Changing a nanobody against the L,D-transpeptidase YkuD

The target is the L,D-transpeptidase YkuD from Bacillales: MKWILSLLLMLPLWPLQVQAQPQSVKPGDPFIIINKANNKLAFIDDNEVKEILPVGTGKSQELTPEGIFTVKVKAVNPYYRKKNIPGGDPRNPLGSRWIGFDARNTDGRIYGIHGTNQPSSIGKYISNGCVRMHKSDVERLYEKVPIGTKVLITISNEDFKTLAKKNGAIK

The starting nanobody, numbered sequentially rather than by an antibody scheme, is: QVQLQESGGGLVQAGGSLRLSCAASGSNVSDYYSGWYRQAPGKQREFVAISDDVSNYYAGSVKGRFTISRDNAKNTVYLQMNSLEPEDTAVYYCNVKDIDDSYWGQGTQVTVSA

Predicted structure:
Amino acid sequence: MKWILSLLLMLPLWPLQVQAQPQSVKPGDPFIIINKANNKLAFIDDNEVKEILPVGTGKSQELTPEGIFTVKVKAVNPYYRKKNIPGGDPRNPLGSRWIGFDARNTDGRIYGIHGTNQPSSIGKYISNGCVRMHKSDVERLYEKVPIGTKVLITISNEDFKTLAKKNGAIK
Amino acid sequence: QVQLQESGGGLVQAGGSLRLSCAASGSNVSDYYSGWYRQAPGKQREFVAISDDVSNYYAGSVKGRFTISRDNAKNTVYLQMNSLEPEDTAVYYCNVKDIDDSYWGQGTQVTVSA
Repeated sequence: MKWILSLLLMLPLWPLQVQAQPQSVKPGDPFIIINKANNKLAFIDDNEVKEILPVGTGKSQELTPEGIFTVKVKAVNPYYRKKNIPGGDPRNPLGSRWIGFDARNTDGRIYGIHGTNQPSSIGKYISNGCVRMHKSDVERLYEKVPIGTKVLITISNEDFKTLAKKNGAIK
Repeated sequence: QVQLQESGGGLVQAGGSLRLSCAASGSNVSDYYSGWYRQAPGKQREFVAISDDVSNYYAGSVKGRFTISRDNAKNTVYLQMNSLEPEDTAVYYCNVKDIDDSYWGQGTQVTVSA
């Protein structure tokens, strides 16, 4: 098997396997970072941090998945299927917008960033996995976030500019 | 007000199978997303599976070996665990949740011997 060793010598870039970070996010792309350490969301666009907004996240760490996800689904006044509550109804816990992402290989209909009919929950660890925002914040964010936008959810002591640089959204 | 009771845990040899059951009372499981989590000693509780109205989703470490299902007439959620490995040893927790509410069972021990 001497020629198999020659093929191994032809593998020039073994260290490429240690490239940690999302190669699909480029400087200037829209990008969302959610830091569960402080319950803040940053919207990154045009190579800078555009907004930092309060959010509510999961009651425990395993409920809101960490990782880099892709926005798959968006909806205005989403229907809440589990309780048959129409979009726009004050009882609807999703609020006025849904920005769904593919956490745990889902299709954007289980995990998402959304509004709330319980604004006192914002800034707290009380959701069942989704990311909650104030109505005006999620409506502004919705208009700026195309399908395909990357979402980083993490726990970190670093600021959002540093996180955005490490993930390739800011040069 | 959903109460969840897991059962079906126990000791099994590697390569074996177990079926966990999670009997619900106080509400219908069909009104919730159903899920399974597990916690090994000294580790954080980790995701195993979740089910919506249409599809089932699994952690990478169990995909192809574990199957979540439910029987709405019995108000029960199941986890079929096949090809068990010692690394699957943990307390397994049933979870049902929606946007506002989340309920957990007390857990059932699964121990996989080499």

All structures and binding outcomes here are predictions from modeled complexes, not measurements.

Would S102N, in the binder's CDR3 loop where serine rests against target Asn128, be likely to compromise the hold on the target? No, the hold is predicted to tighten, and this design becomes the parent sequence. Asn102 meets the same target residue. Its larger amide may fit against Asn128 better than a small hydroxyl does, though no new hydrogen bond appears.

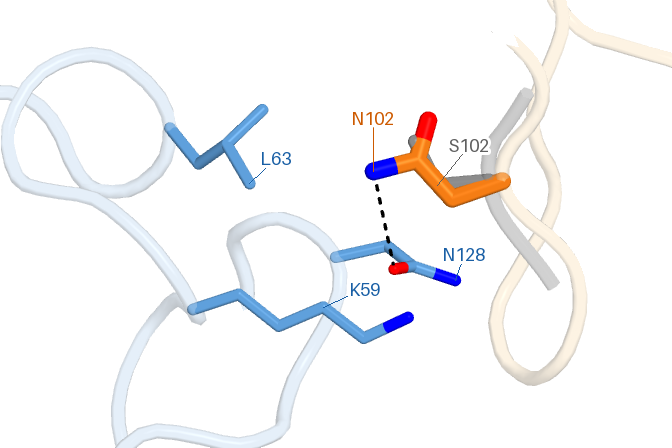
S102N beside target Lys59, Leu63 and Asn128, with the old side chain gray, the new one orange and target residues blue. Each close-up shows one of several predicted models, with close polar atoms joined by dashes; some don't hold up in repeat predictions, and the text doesn't count them.

In CDR2, binder Ile50 only grazes target Ile110 and Tyr111. Should we expect I50M to bind less well than the parent sequence? No, comparable binding is expected, so isoleucine stays. Methionine settles against both residues, but binder Lys97 and Ile99 lose hydrogen bonds to target Asn128 and Arg132, respectively. The gain and the losses may cancel.

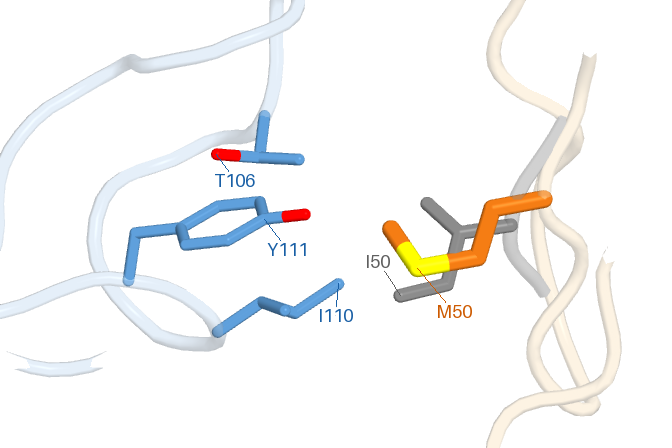
I50M with target Thr106, Ile110 and Tyr111.

Would S30W, at a CDR1 serine whose backbone hydrogen bonds to target Lys82, count as an affinity-maturing change? No, predicted affinity stays flat, and the change is dropped. Tryptophan only brushes Lys82 and the bond is gone, a loss perhaps offset by binder Arg70 no longer sitting near that lysine's like charge.

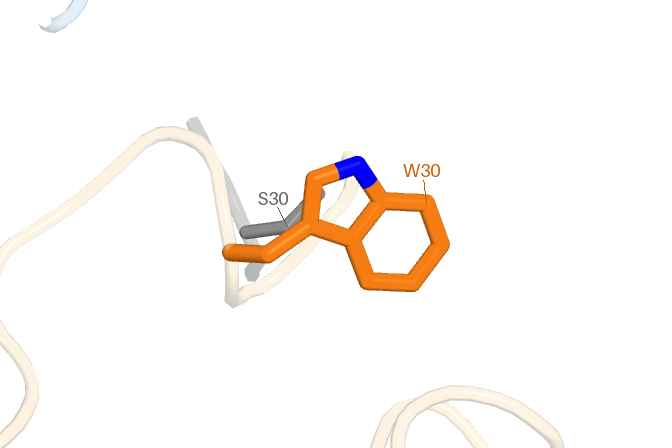
S30W, with no target residue near enough to draw.

Binder Tyr57 lies against target Asn105, Thr106 and Ile110. In CDR3, Asp100 touches target Pro93, while Asp101 forms a salt bridge with target Lys83 and a backbone hydrogen bond to Asn128. Does combining Y57T, D100G and D101E leave the target more firmly bound? No, predicted binding is far weaker, and the parent sequence stands. The model finds no reliable arrangement for the complex, so there are no new contacts to read. Glycine might make CDR3 too flexible, but this design cannot separate the three changes.

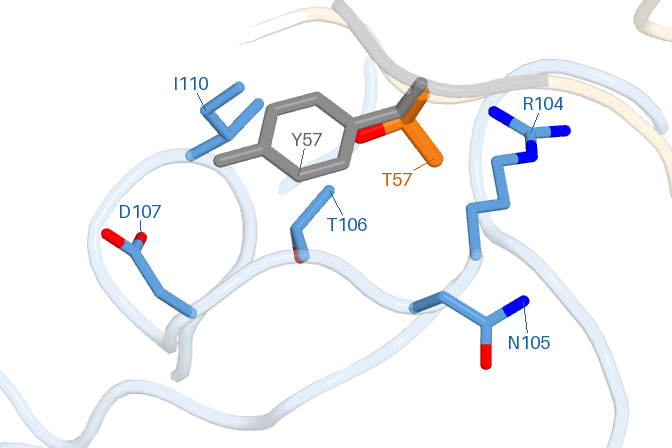
Y57T laid onto the earlier design's pose, with target Arg104, Asn105, Thr106, Asp107 and Ile110.

In the model, does Y58R, at a CDR2 tyrosine that just reaches target Arg104, tighten or loosen the complex? Neither: modeled binding is about the same, and tyrosine remains. Arg58 makes no lasting contact with the target, which suggests that this position contributes little with either side chain.

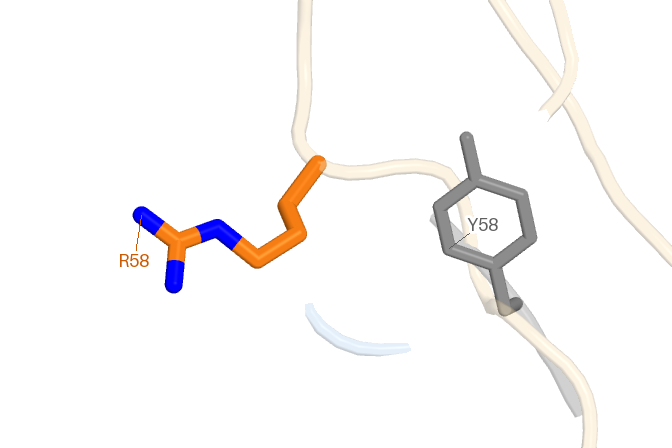
Y58R, with the old binder laid onto the new pose and no target residue near enough to draw.

Binder Asp52 in CDR2 leans on target Ile110. Is D52Q likely to weaken the hold? No, the predicted hold hardly changes, and aspartate is retained. Glutamine still meets Ile110, so that contact apparently needs no charge. Nearby, target Lys82 loses both a hydrogen bond with the backbone of binder Tyr32 and its unfavorable closeness to binder Arg70, possibly an even trade.

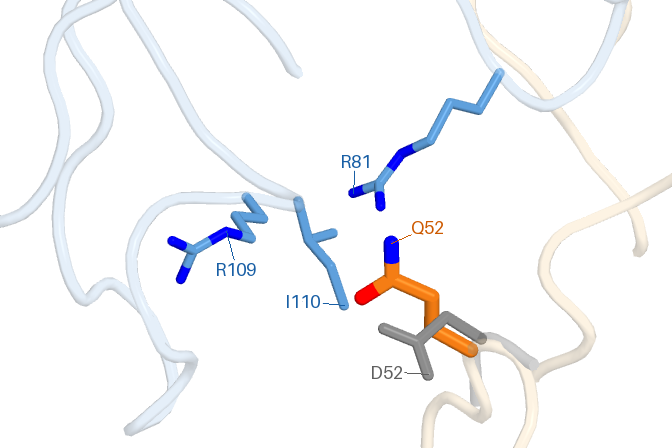
D52Q with target Arg81, Arg109 and Ile110.

Would one anticipate weaker binding from D31E, at a CDR1 aspartate that skims target Lys82 and Lys83? No, the prediction is for similar binding, and the parent sequence stays. The longer glutamate reaches Lys83 and forms a salt bridge. Exposed charges already interact well with water, which may be why pairing them brings no clear benefit.

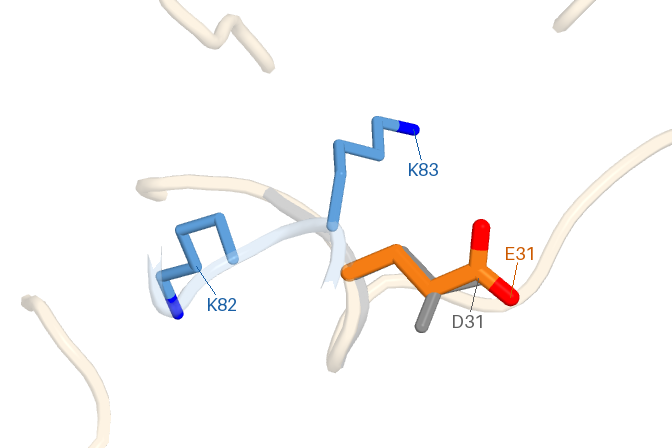
D31E with target Lys82 and Lys83.

Around those same target lysines, the backbone of binder Ser30 bonds to Lys82, binder Asp31 lightly touches both, and binder Asp101 pairs with Lys83. Would S30R, D31Y and D101W together mature affinity? No, predicted affinity erodes sharply, and none is kept. Arg30 hardly reaches Lys82, Tyr31 rests on Lys83, and Trp101 keeps a backbone bond to target Asn128 but loses the salt bridge. Removing two negative charges and adding a positive one beside two lysines is a plausible cause, though no single change can be blamed.

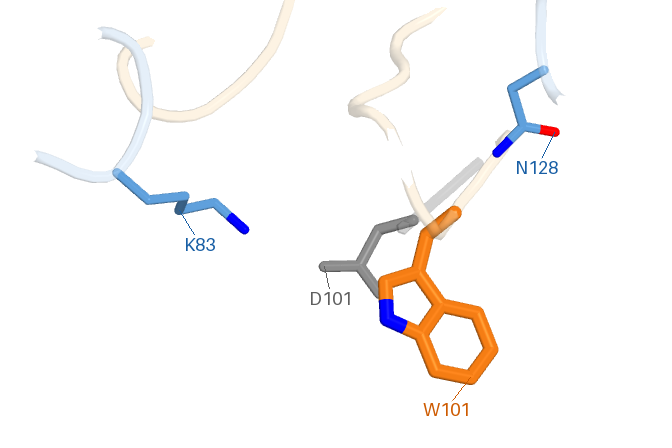
D101W with target Lys83 and Asn128.

What about Y57L, which replaces the CDR2 ring lying on target Asn105, Thr106 and Ile110: is the target held more firmly? No, it is predicted to be held far less firmly, and leucine is discarded. No dependable pose emerges. One possibility is that a branched, purely hydrophobic side chain suits this partly polar patch poorly.

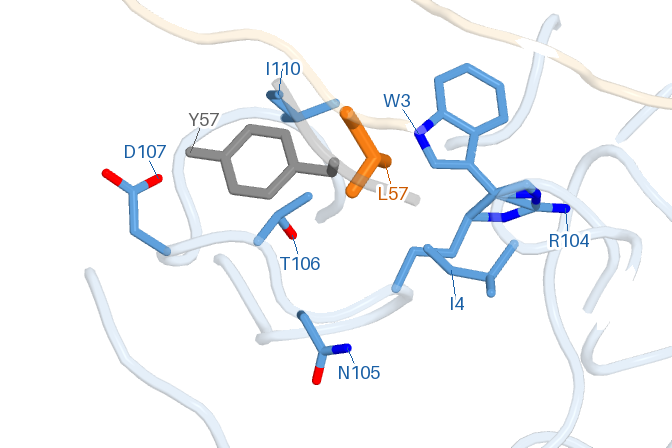
Y57L with nearby target residues including Arg104, Asn105, Thr106, Asp107 and Ile110.

Binder Val54 has no stable target contact, and Tyr57 covers the patch just described. In CDR3, Asp98 touches and hydrogen bonds to target Tyr80, pairs with Lys83 and bonds through its backbone to Asn128. Do V54D, Y57T and D98N together tighten or loosen the modeled complex? They are predicted to tighten it, and all three enter the parent sequence.

Asp54 has no stable contact either. Thr57 gives up target Ile110 but keeps Asn105 and Thr106 and hydrogen bonds to the backbone of Arg104. Asn98 retains target Tyr80 and Asn128, trading its salt bridge for contact with Lys82. Elsewhere, binder Asp100 gains bonds to target Lys83 and Tyr80, binder Asp52 takes over from Asp53 in pairing with target Lys82, and binder Ile99 loses its backbone bond to target Arg132. The gain may come from this rearranged polar network, but it cannot be assigned to one change.

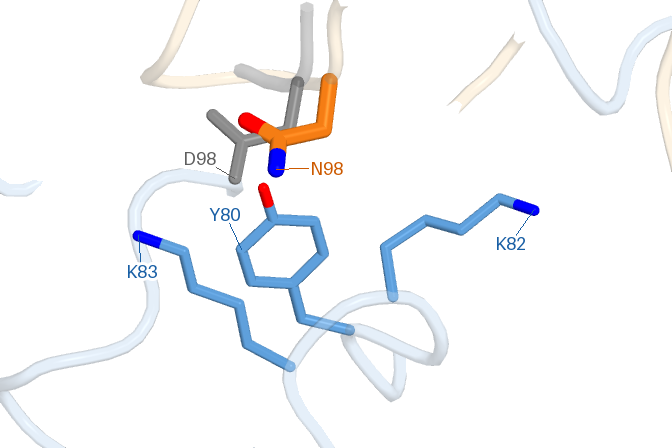
D98N with target Tyr80, Lys82 and Lys83.

Binder Asp52 now pairs with target Arg81 and Lys82 and touches Ile110. Binder Ile99 nestles against target Tyr80, Pro93 and Leu94, with backbone bonds to Tyr80 and Asn128, while its neighbor Asp100 holds Tyr80 and Lys83. Would D52G, I99L and D100S together compromise the hold? Yes, the predicted loss is severe, and the design is set aside. The model cannot place this binder with confidence. Removing two acids that face positive charges is a likely contributor, although the altered shape at position 99 could also matter.

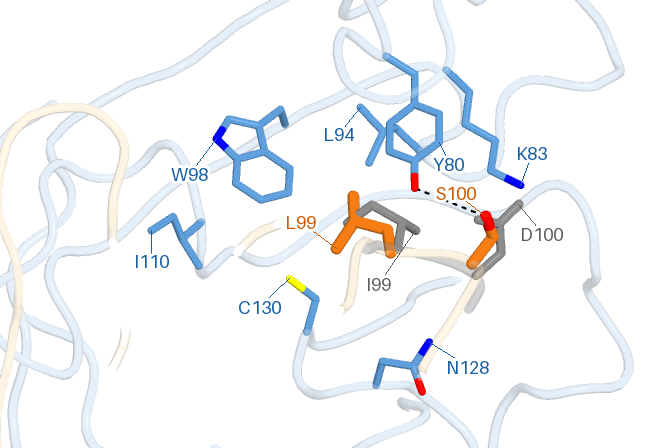
I99L and D100S with target Tyr80, Lys83, Leu94, Trp98, Ile110, Asn128 and Cys130.

Should N102Y, at the CDR3 asparagine resting on target Asn128, be expected to bind less well than the parent sequence? Yes, much weaker binding is expected, so Asn102 stays. Tyrosine still touches Asn128. Binder Asp100 loses its hydrogen bond to target Tyr80, yet other contacts appear, including a salt bridge from binder Asp53 to target Lys82. The contacts do not explain so large a drop. With asparagine ahead of both serine and tyrosine, the site may prefer a medium-sized polar group.

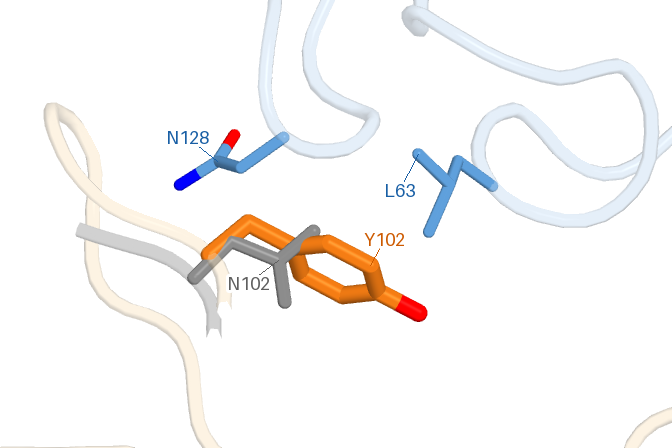
N102Y with target Leu63 and Asn128.

Binder Thr57 bonds to the backbone of target Arg104 and touches Asn105 and Thr106. Would reverting it with T57Y be an affinity-maturing step? No, computed affinity is about level, and threonine stays. Tyrosine regains target Ile110 but gives up the hydrogen bond, apparently a fair exchange. Both residues carry a hydroxyl that leucine lacks, which may matter here. The tie also suggests that Y57T drove neither the loss nor the gain in the two combined designs that contained it, though the surrounding sequence differs.

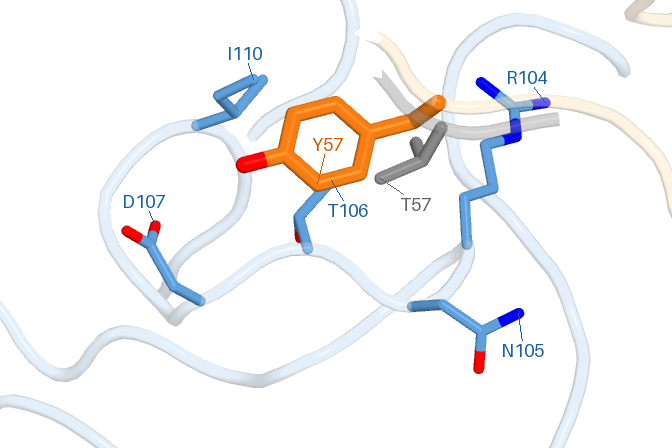
T57Y with target Arg104, Asn105, Thr106, Asp107 and Ile110.

Does S55L, at a CDR2 serine with no consistent target contact, leave the target more firmly bound? Yes, binding is predicted to be firmer, and Leu55 joins the parent sequence. Leucine reaches target Thr106. It probably buries some additional surface at the edge of the patch that binder Thr57 already holds, and it costs no existing contact.

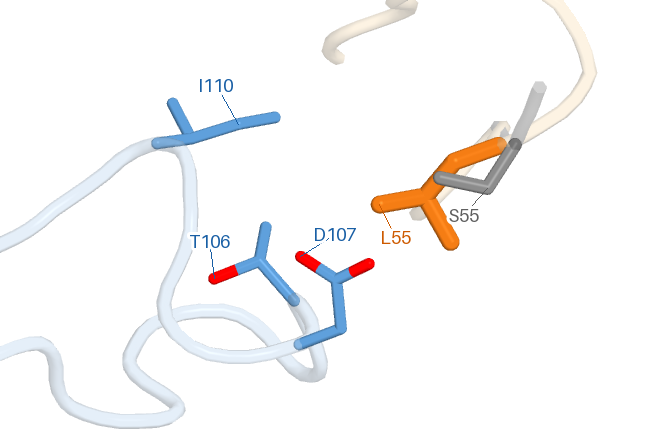
S55L with target Thr106, Asp107 and Ile110.

In CDR1, binder Tyr33 lies against target Lys82 and Ile110 and hydrogen bonds to the backbone of Arg109. Does Y33N make the computed complex tighter or looser? It is predicted to be looser, so tyrosine is kept. Asparagine scarcely reaches Lys82 and Ile110 and loses the hydrogen bond. Binder Ile50 also slips off target Tyr111, while binder Lys97 trades its bond to target Asn128 for simple contact with Asn128 and Leu63. The ring seems to provide both surface and reach that a short amide cannot.

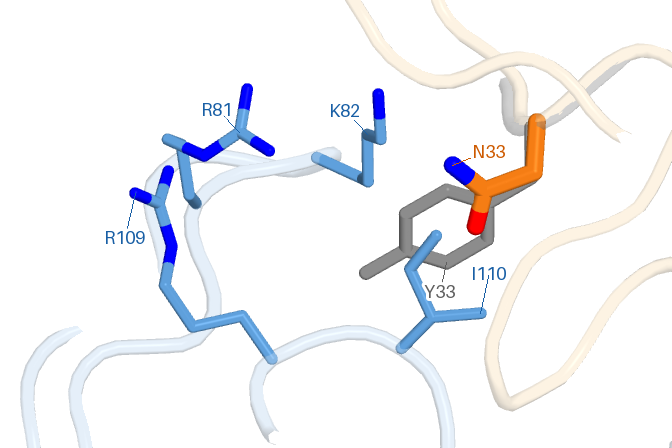
Y33N with target Arg81, Lys82, Arg109 and Ile110.

Binder Lys97 in CDR3 hydrogen bonds to the backbone of target Asn128 but sits near the like charge of target Arg104. Would K97F be likely to compromise the hold? No, the predicted hold is much the same, and lysine remains. Phenylalanine removes both the repulsion and the bond, and only grazes target Ile110, Tyr111 and Asn128. Binder Ile50 gains contact with target Ile110 as binder Thr57 loses target Thr106, so the effects may balance.

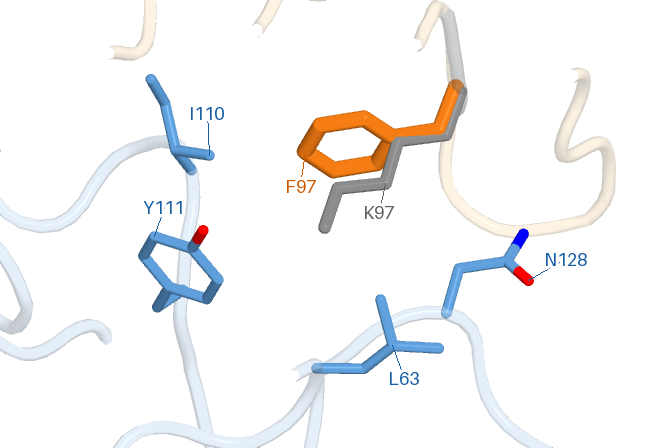
K97F with target Leu63, Ile110, Tyr111 and Asn128.

The best design overall carries V54D, S55L, Y57T, D98N and S102N. It is predicted to bind far better than the starting nanobody, and its interface is modeled with confidence.

Its sequence is: QVQLQESGGGLVQAGGSLRLSCAASGSNVSDYYSGWYRQAPGKQREFVAISDDDLNTYAGSVKGRFTISRDNAKNTVYLQMNSLEPEDTAVYYCNVKNIDDNYWGQGTQVTVSA

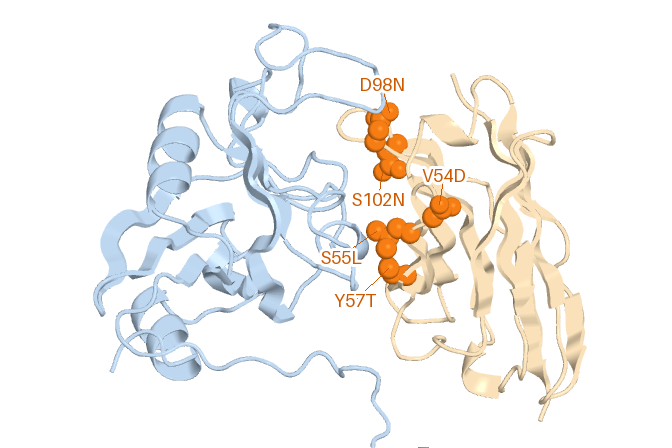
The whole final complex, with the target pale blue, the binder pale orange and side chains that differ from the start as orange spheres.

For this target, the predictions favor a binder whose CDR3 backbone bonds to target Asn128 and Tyr80, with the hydrophobic Ile99 seated against target Tyr80, Pro93 and Leu94. They favor asparagine at binder position 102, and Asn98 belongs to a successful combination. Acidic side chains at binder positions 52, 53, 100 and 101 face the target's positive stretch of Arg81, Lys82 and Lys83, although the evidence for their value comes from combined changes.

Around that center, the models prefer tyrosine at binder position 33, leucine at 55 to reach target Thr106, and threonine or tyrosine at 57. The binder's framework residues Tyr37, Arg45 and Phe47 add contacts with target Glu62 and Arg104, but their alternatives are untested. The predictions argue against leucine at 57, tyrosine at 102, asparagine at 33 and combinations that strip acids from 100 or 101. The single changes tried at 30, 31, 50, 52, 58 and 97 make little predicted difference, even when they add a contact.